Designing a small binder for bacterial lipoyl synthase

How can a small protein grip a surface that mixes oily side chains, backbone polar groups and charges? This site on bacterial lipoyl synthase combines helices, a strand and loops, so a binder must cover nonpolar patches while replacing the hydrogen bonds that polar groups otherwise make with water.

The target sequence is: MTRDDLPDGGAGAFAAVIHSVRAANEGVSIEVLIPDFRGDLELLNVVLKARPDVLNHNLETVRRLYTAARPQSDYERSLSVLRHASKQGCVTKTGIMVGLGERWDELEDLFADVARAGCSMMTIGQYLRPSEQHLPVDRFYTPDEFAMLRSSAEKAGVSHVESGPLVRSSYHAARQVKHATRER

The starting binder, a 67-residue miniprotein, is: DEPDIIVKDEEEIKPIKLPRKKGKKLSVTIEAADDDEEIEEPEEGTVIIVLKLDGKPFLIPVKVEEQ

Co-folded model of the target and the binder:
């Protein structure tokens, strides 16, 4: 999510941390997980000029569900982040969570969009409800279904796919899984 | 066993040395936390970098993996 309390949405902070980590940690591989910067490609360029090894921006869900799940976001805007970063020569990664009510054909459309944007890495995980103020879980996918999703994304042209119920692409998503497991 | 929280002021970002075993390569993932997120116990392998911008903390979790 873009940091609205910062004039540059946090782009400068991302770049500064990338530079600081690289300067002190020889040979480090750096992935950065960024918001969409409200479509401001100049802010995205600030981060890209710091030369992360992987630029990660999560699509989260299929186009149809964006209004309900991500009212401050835009599916096409998030694709434009991945497309721009890929065009600039950066390896790009995205992630989604399934079980929000999407249809299989919508997931196939999303995989095609990801591949067409030039994005080569993807994570597919199970949506778990963070709070009662969030959308309910529509369904839980089985391990076999996650394997089928992996295969579908690979067939669409995404080179590296991680697909499974506990797969997460962010610090926040990993914490949500840990919290839910602990409370069961 | 968990890495320390590293606090940086906004104007001077010095090189940030991350924990690693001798001879191991590091892979890191850098993300910004939400502006109202509380830091409890960072996940194992995570360093929280705190930048103070206009008197407010800007939290940057850095997940560190060895290869």

All structures here are predicted, and each mutation's effect is inferred from a model's rating of the interface, with nothing measured. Each variant is compared with the parent, the best design up to that point. Mutations are always in the binder.

1. What happens with V28->I + I30->T, both in the binder's second strand? Result: Predicted binding is reduced. In the parent, these residues hydrogen-bond through their backbones to target S29, E31 and L33, and binder I30 nestles among target F14, V17, I18, I30 and V32. The model cannot place the variant with confidence. A smaller, polar threonine plausibly suits that oily patch poorly, though the added bulk at position 28 may also contribute.

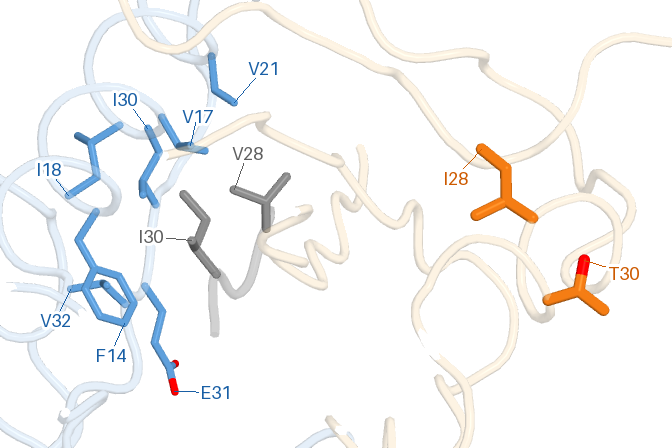
V28->I + I30->T overlaid on the parent's pose near target F14, V17, I18, I30 and V32, with old side chains gray, new ones orange and target residues blue. These views use one predicted model apiece and draw its polar contacts as dashes; the description keeps to bonds found in a majority of the models.

2. How does the loop mutation I13->W fare? Result: Predicted binding is essentially unchanged. Isoleucine rests on target A16 in a helix, and tryptophan reaches V17 as well. Binder E43 also gains a salt bridge to target R175. The larger ring evidently fits but brings no clear advantage, so the parent stays.

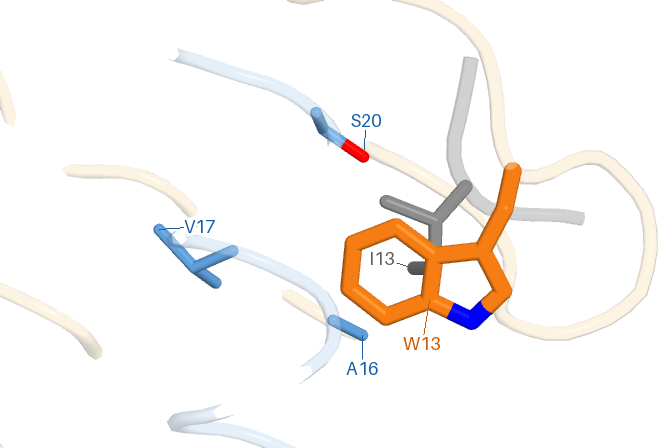
I13->W beside target A16, V17 and S20.

3. What follows from A33->S + E37->P, in the loop after the second strand? Result: The variant is about level with the parent by the score. Binder A33 only grazes the target, and serine makes no lasting contact. Proline gives up the hydrogen bond to target H172 and the salt bridge to R175. However, the binder shifts and its D36 pairs with R175, so a neighbouring acid may be compensating. Neither mutation is kept.

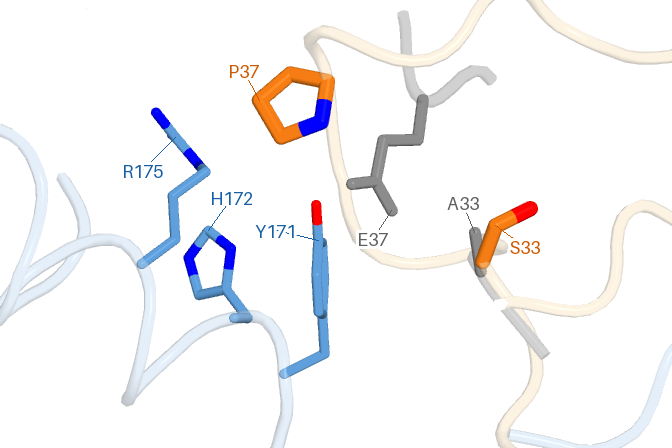
A33->S + E37->P with target Y171, H172 and R175.

4. What is the effect of L18->S + E43->K, in separate loops? Result: Predicted binding is greatly reduced. In the parent, binder L18 lies against target N25 and hydrogen-bonds to it through the backbone, while E43 just brushes target A174 and K178. The variant has no reliably modelled pose. Serine removes nonpolar bulk, and lysine brings positive charge toward a basic helix; either could be responsible.

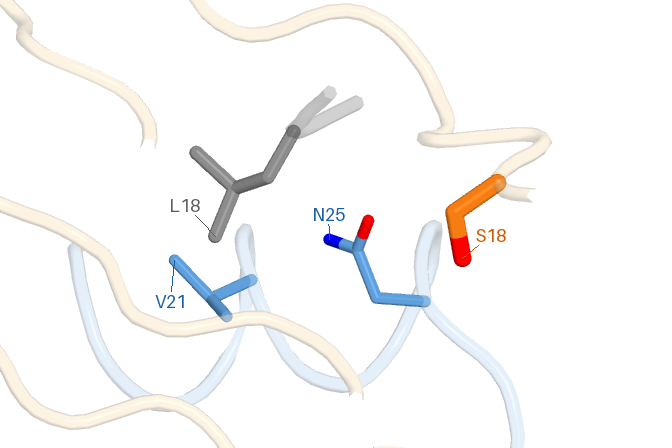
L18->S overlaid on the parent's pose, near target V21 and N25.

5. Does the loop mutation E40->S make a difference? Result: Predicted binding stays about the same. The glutamate has only a glancing contact with target R175, and serine has no steady partner. Meanwhile, binder E43 picks up target Y171 and a salt bridge to K178. This acid appears dispensable in the current parent, which is retained.

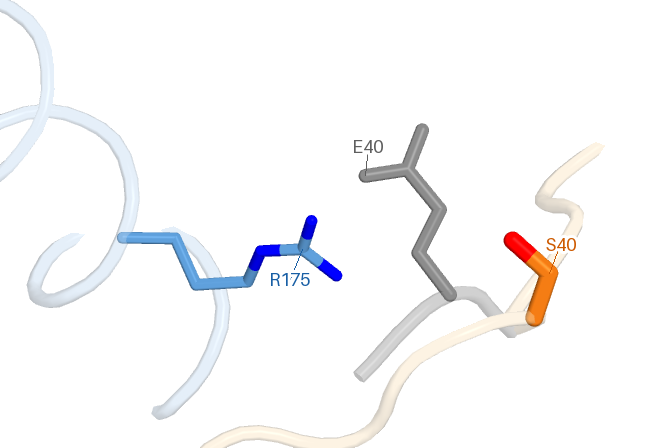
E40->S near target R175.

6. What does E10->M do in the first strand? Result: The variant is superior by the score. The glutamate has no lasting target contact, whereas methionine settles on target G12, A13 and A16, and binder I60 also reaches A13. Glycine and alanine leave a shallow, nonpolar surface that a flexible, uncharged side chain can probably cover more readily than an acid. This variant becomes the parent.

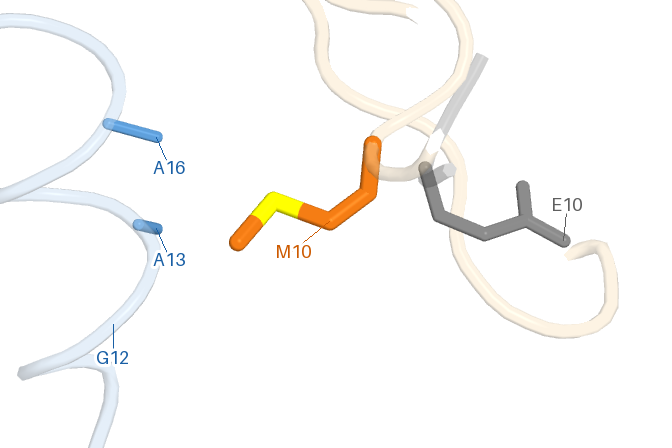
E10->M beside target G12, A13 and A16.

7. How does L26->P, in the second strand, compare? Result: Predicted binding is reduced. Leucine lies against both target N25 and V28. Proline keeps the V28 contact and the backbone hydrogen bond to target S29, but loses N25, and several contacts elsewhere disappear as others form. Since the backbone pairing survives, proline's shorter reach and rigidity are the likelier costs.

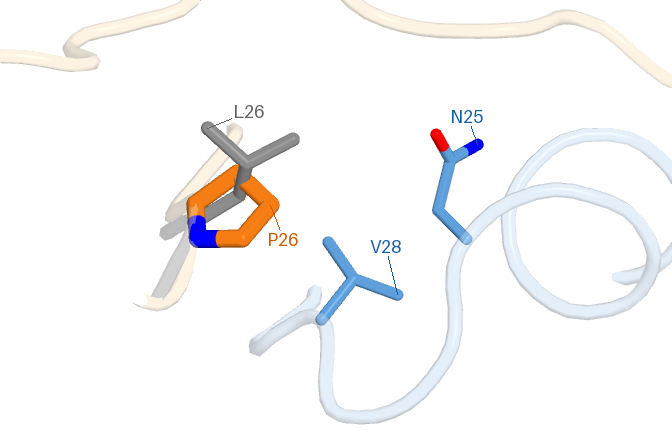
L26->P with target N25 and V28.

8. What comes of E31->L + I60->R, in the second and fourth strands? Result: There is little difference by the score. Leucine preserves contact with target L33 and Y171, but loses S170 and the glutamate's hydrogen bond to the Y171 backbone. Arginine leaves target A13 and V17, where isoleucine sat. The binder repositions and gains contacts, including a backbone bond from its E38 to target A173, which may offset the losses. The parent stays.

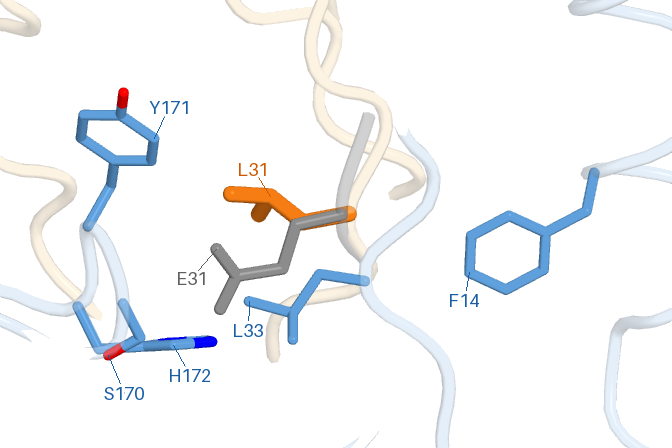
E31->L among target F14, L33, S170, Y171 and H172.

9. What happens with A32->M + F58->M, also in the second and fourth strands? Result: Predicted binding is improved. Binder A32 touches target F14, while methionine extends to R3 and G10 as well. At position 58, methionine keeps target L6 and A13 but gives up G10. Binder A33 gains a backbone hydrogen bond to target R3, and binder K56 a salt bridge to target D5. The two flexible side chains may share this space better than a tiny one and a rigid ring, but their effects cannot be separated. Both are carried forward.

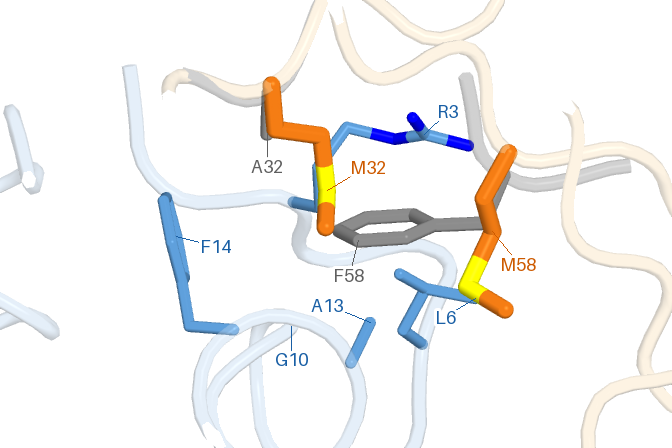
A32->M + F58->M with target R3, L6, G10, A13 and F14.

10. How do the loop mutations D34->I + E43->L fare? Result: The variant is far inferior by the score. Binder D34 only skims target M1, R3 and H172, while isoleucine lies on Y171. L43 spreads over target Y171, A174, R175 and K178, but cannot make the glutamate's salt bridge to K178. Binder M32, A33 and D35 also lose contacts with target R3. Removing two acids near basic residues probably costs more than the new nonpolar contact returns.

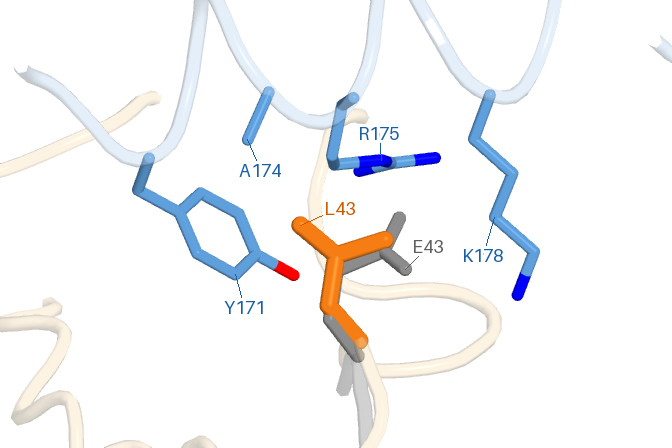
E43->L beside target Y171, A174, R175 and K178.

11. What is the effect of L26->M + E43->T, in the second strand and a loop? Result: Predicted binding is about unchanged. Methionine reproduces leucine's contacts with target N25, V28 and S29. Threonine touches target R175, giving up Y171 and the salt bridge to K178. That bridge therefore seems nonessential, which casts more suspicion on the mutations at binder positions 18 and 34 in variants 4 and 10, without proving them responsible. The parent is retained.

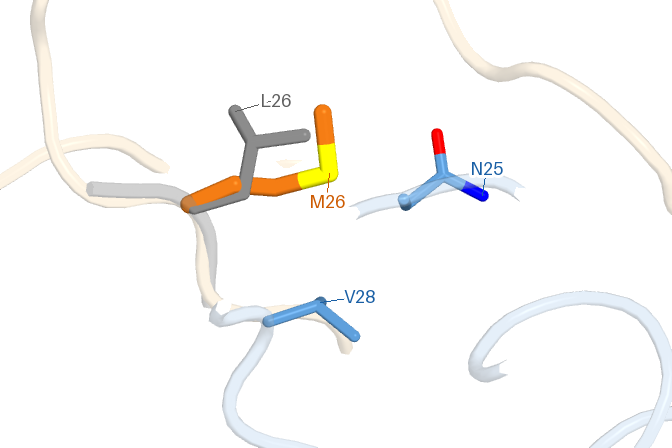
L26->M with target N25 and V28.

12. What follows from K8->L + V64->Q, in the first and fourth strands? Result: This variant is superior by the score. Neither position contacts the target steadily, before or after. Elsewhere, binder I16 gains a backbone hydrogen bond to target S20 and binder E37 engages target H172, while binder M10 loses target G12 and A13. An indirect effect on the binder's shape is possible, but the contacts do not explain how these mutations help. Both pass into the new parent.

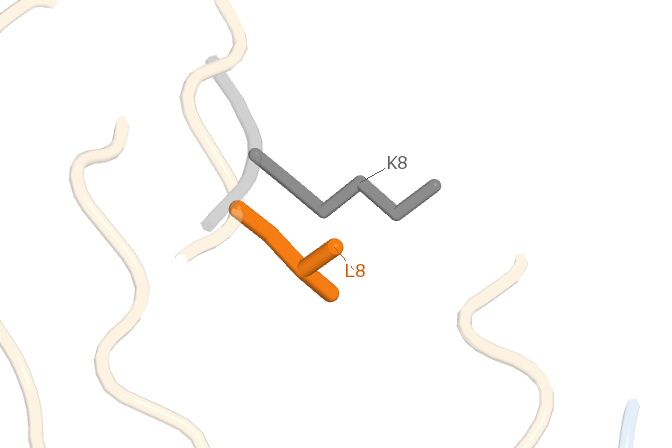
K8->L with the old binder overlaid on the new pose, and no target residue near enough to be drawn.

13. What do the loop mutations R20->Q + D34->Y do? Result: Predicted binding is sharply reduced. Binder R20 hydrogen-bonds to the backbone of target E26, a link that the shorter glutamine loses. Binder D34 rests on target M1, whereas tyrosine only brushes M1, T2 and R3. The binder shifts, and its second strand loses contact with target N25 and I30. Both replacements of D34 accompany large setbacks, suggesting that a small acid suits this position, although neither is tested alone.

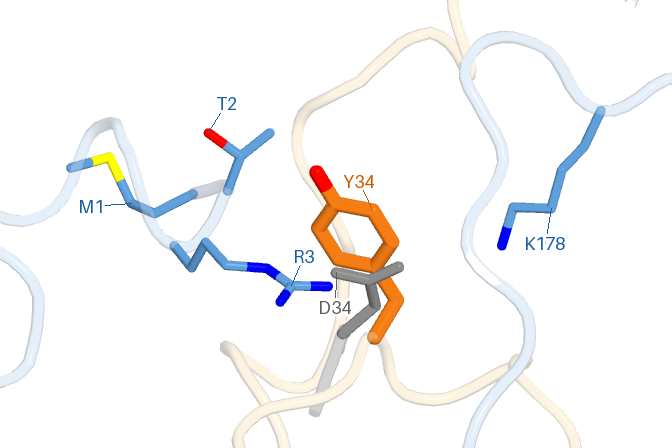
D34->Y near target M1, T2, R3 and K178.

14. How does M32->W + P42->D, in the second strand and a loop, compare? Result: The variant is inferior by the score. Tryptophan keeps methionine's contacts with target R3 and F14 and adds A13. Position 42 has only a marginal contact with target K178 as either residue. The contacts offer no clear explanation; the ring may be too bulky, or losing proline may loosen the loop.

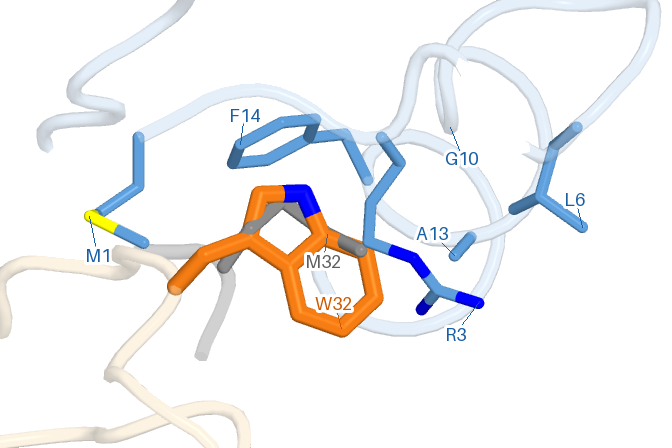
M32->W among target M1, R3, L6, G10, A13 and F14.

15. What happens with L26->K + M58->I, in the second and fourth strands? Result: Predicted binding is reduced. Lysine retains the backbone bond to target S29 but no longer rests on N25 or V28. Isoleucine touches target L6 instead of methionine's A13, F14 and V17. Hydrogen bonds from binder I16 and R20 are also lost. Both mutations give up nonpolar packing, so either may account for the decline.

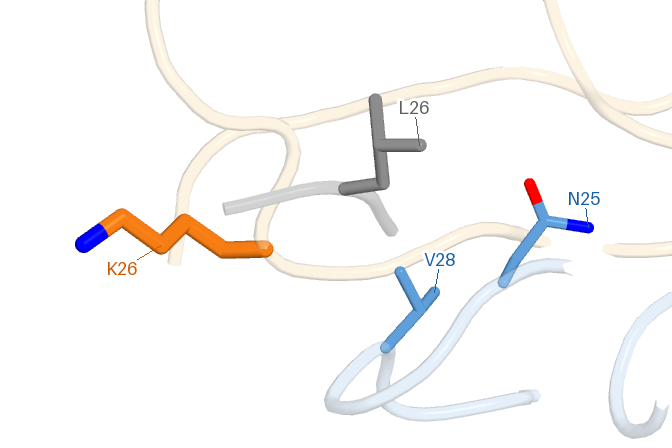
L26->K beside target N25 and V28.

The best design overall is variant 12, which carries K8->L + E10->M + A32->M + F58->M + V64->Q. It is far superior to the start by the score, and its interface is predicted with confidence.

Its sequence is: DEPDIIVLDMEEIKPIKLPRKKGKKLSVTIEMADDDEEIEEPEEGTVIIVLKLDGKPMLIPVKQEEQ

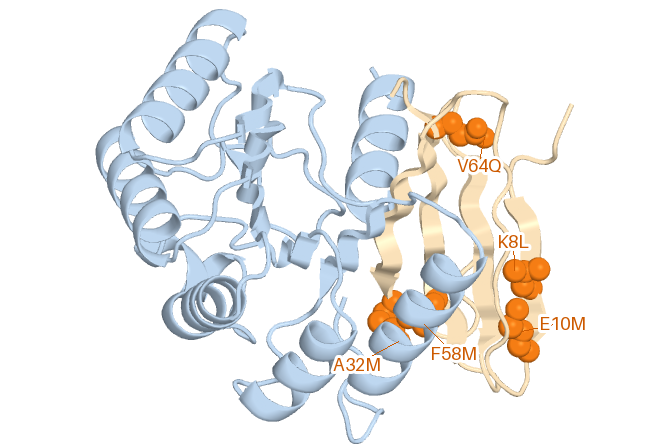
The final complex, with the target pale blue, the binder pale orange and side chains that differ from the start shown as orange spheres.

What does this target want from a binder? The predictions favor a strand whose positions 26, 28 and 30 pair with the backbone of target S29, E31 and L33. They favor leucine or methionine at binder position 26, valine at 28, and isoleucine at 30 against the oily patch around target F14. Methionines at 32 and 58, favored as a pair, extend that cover. Methionine at 10 also helps when introduced, though its contacts do not persist in the final model.

Around this core, binder I16, L18 and R20 supply hydrogen bonds to target S20, N25 and E26, and an acidic binder loop faces target R3 and R175. Individual glutamates in that loop appear replaceable, whereas D34 seems safer kept. The predictions argue against proline at 26 and, less certainly because the mutations come in pairs, against lysine at 26, polar residues at 18 or 30, glutamine at 20, bulky residues at 34, tryptophan at 32 and isoleucine at 58.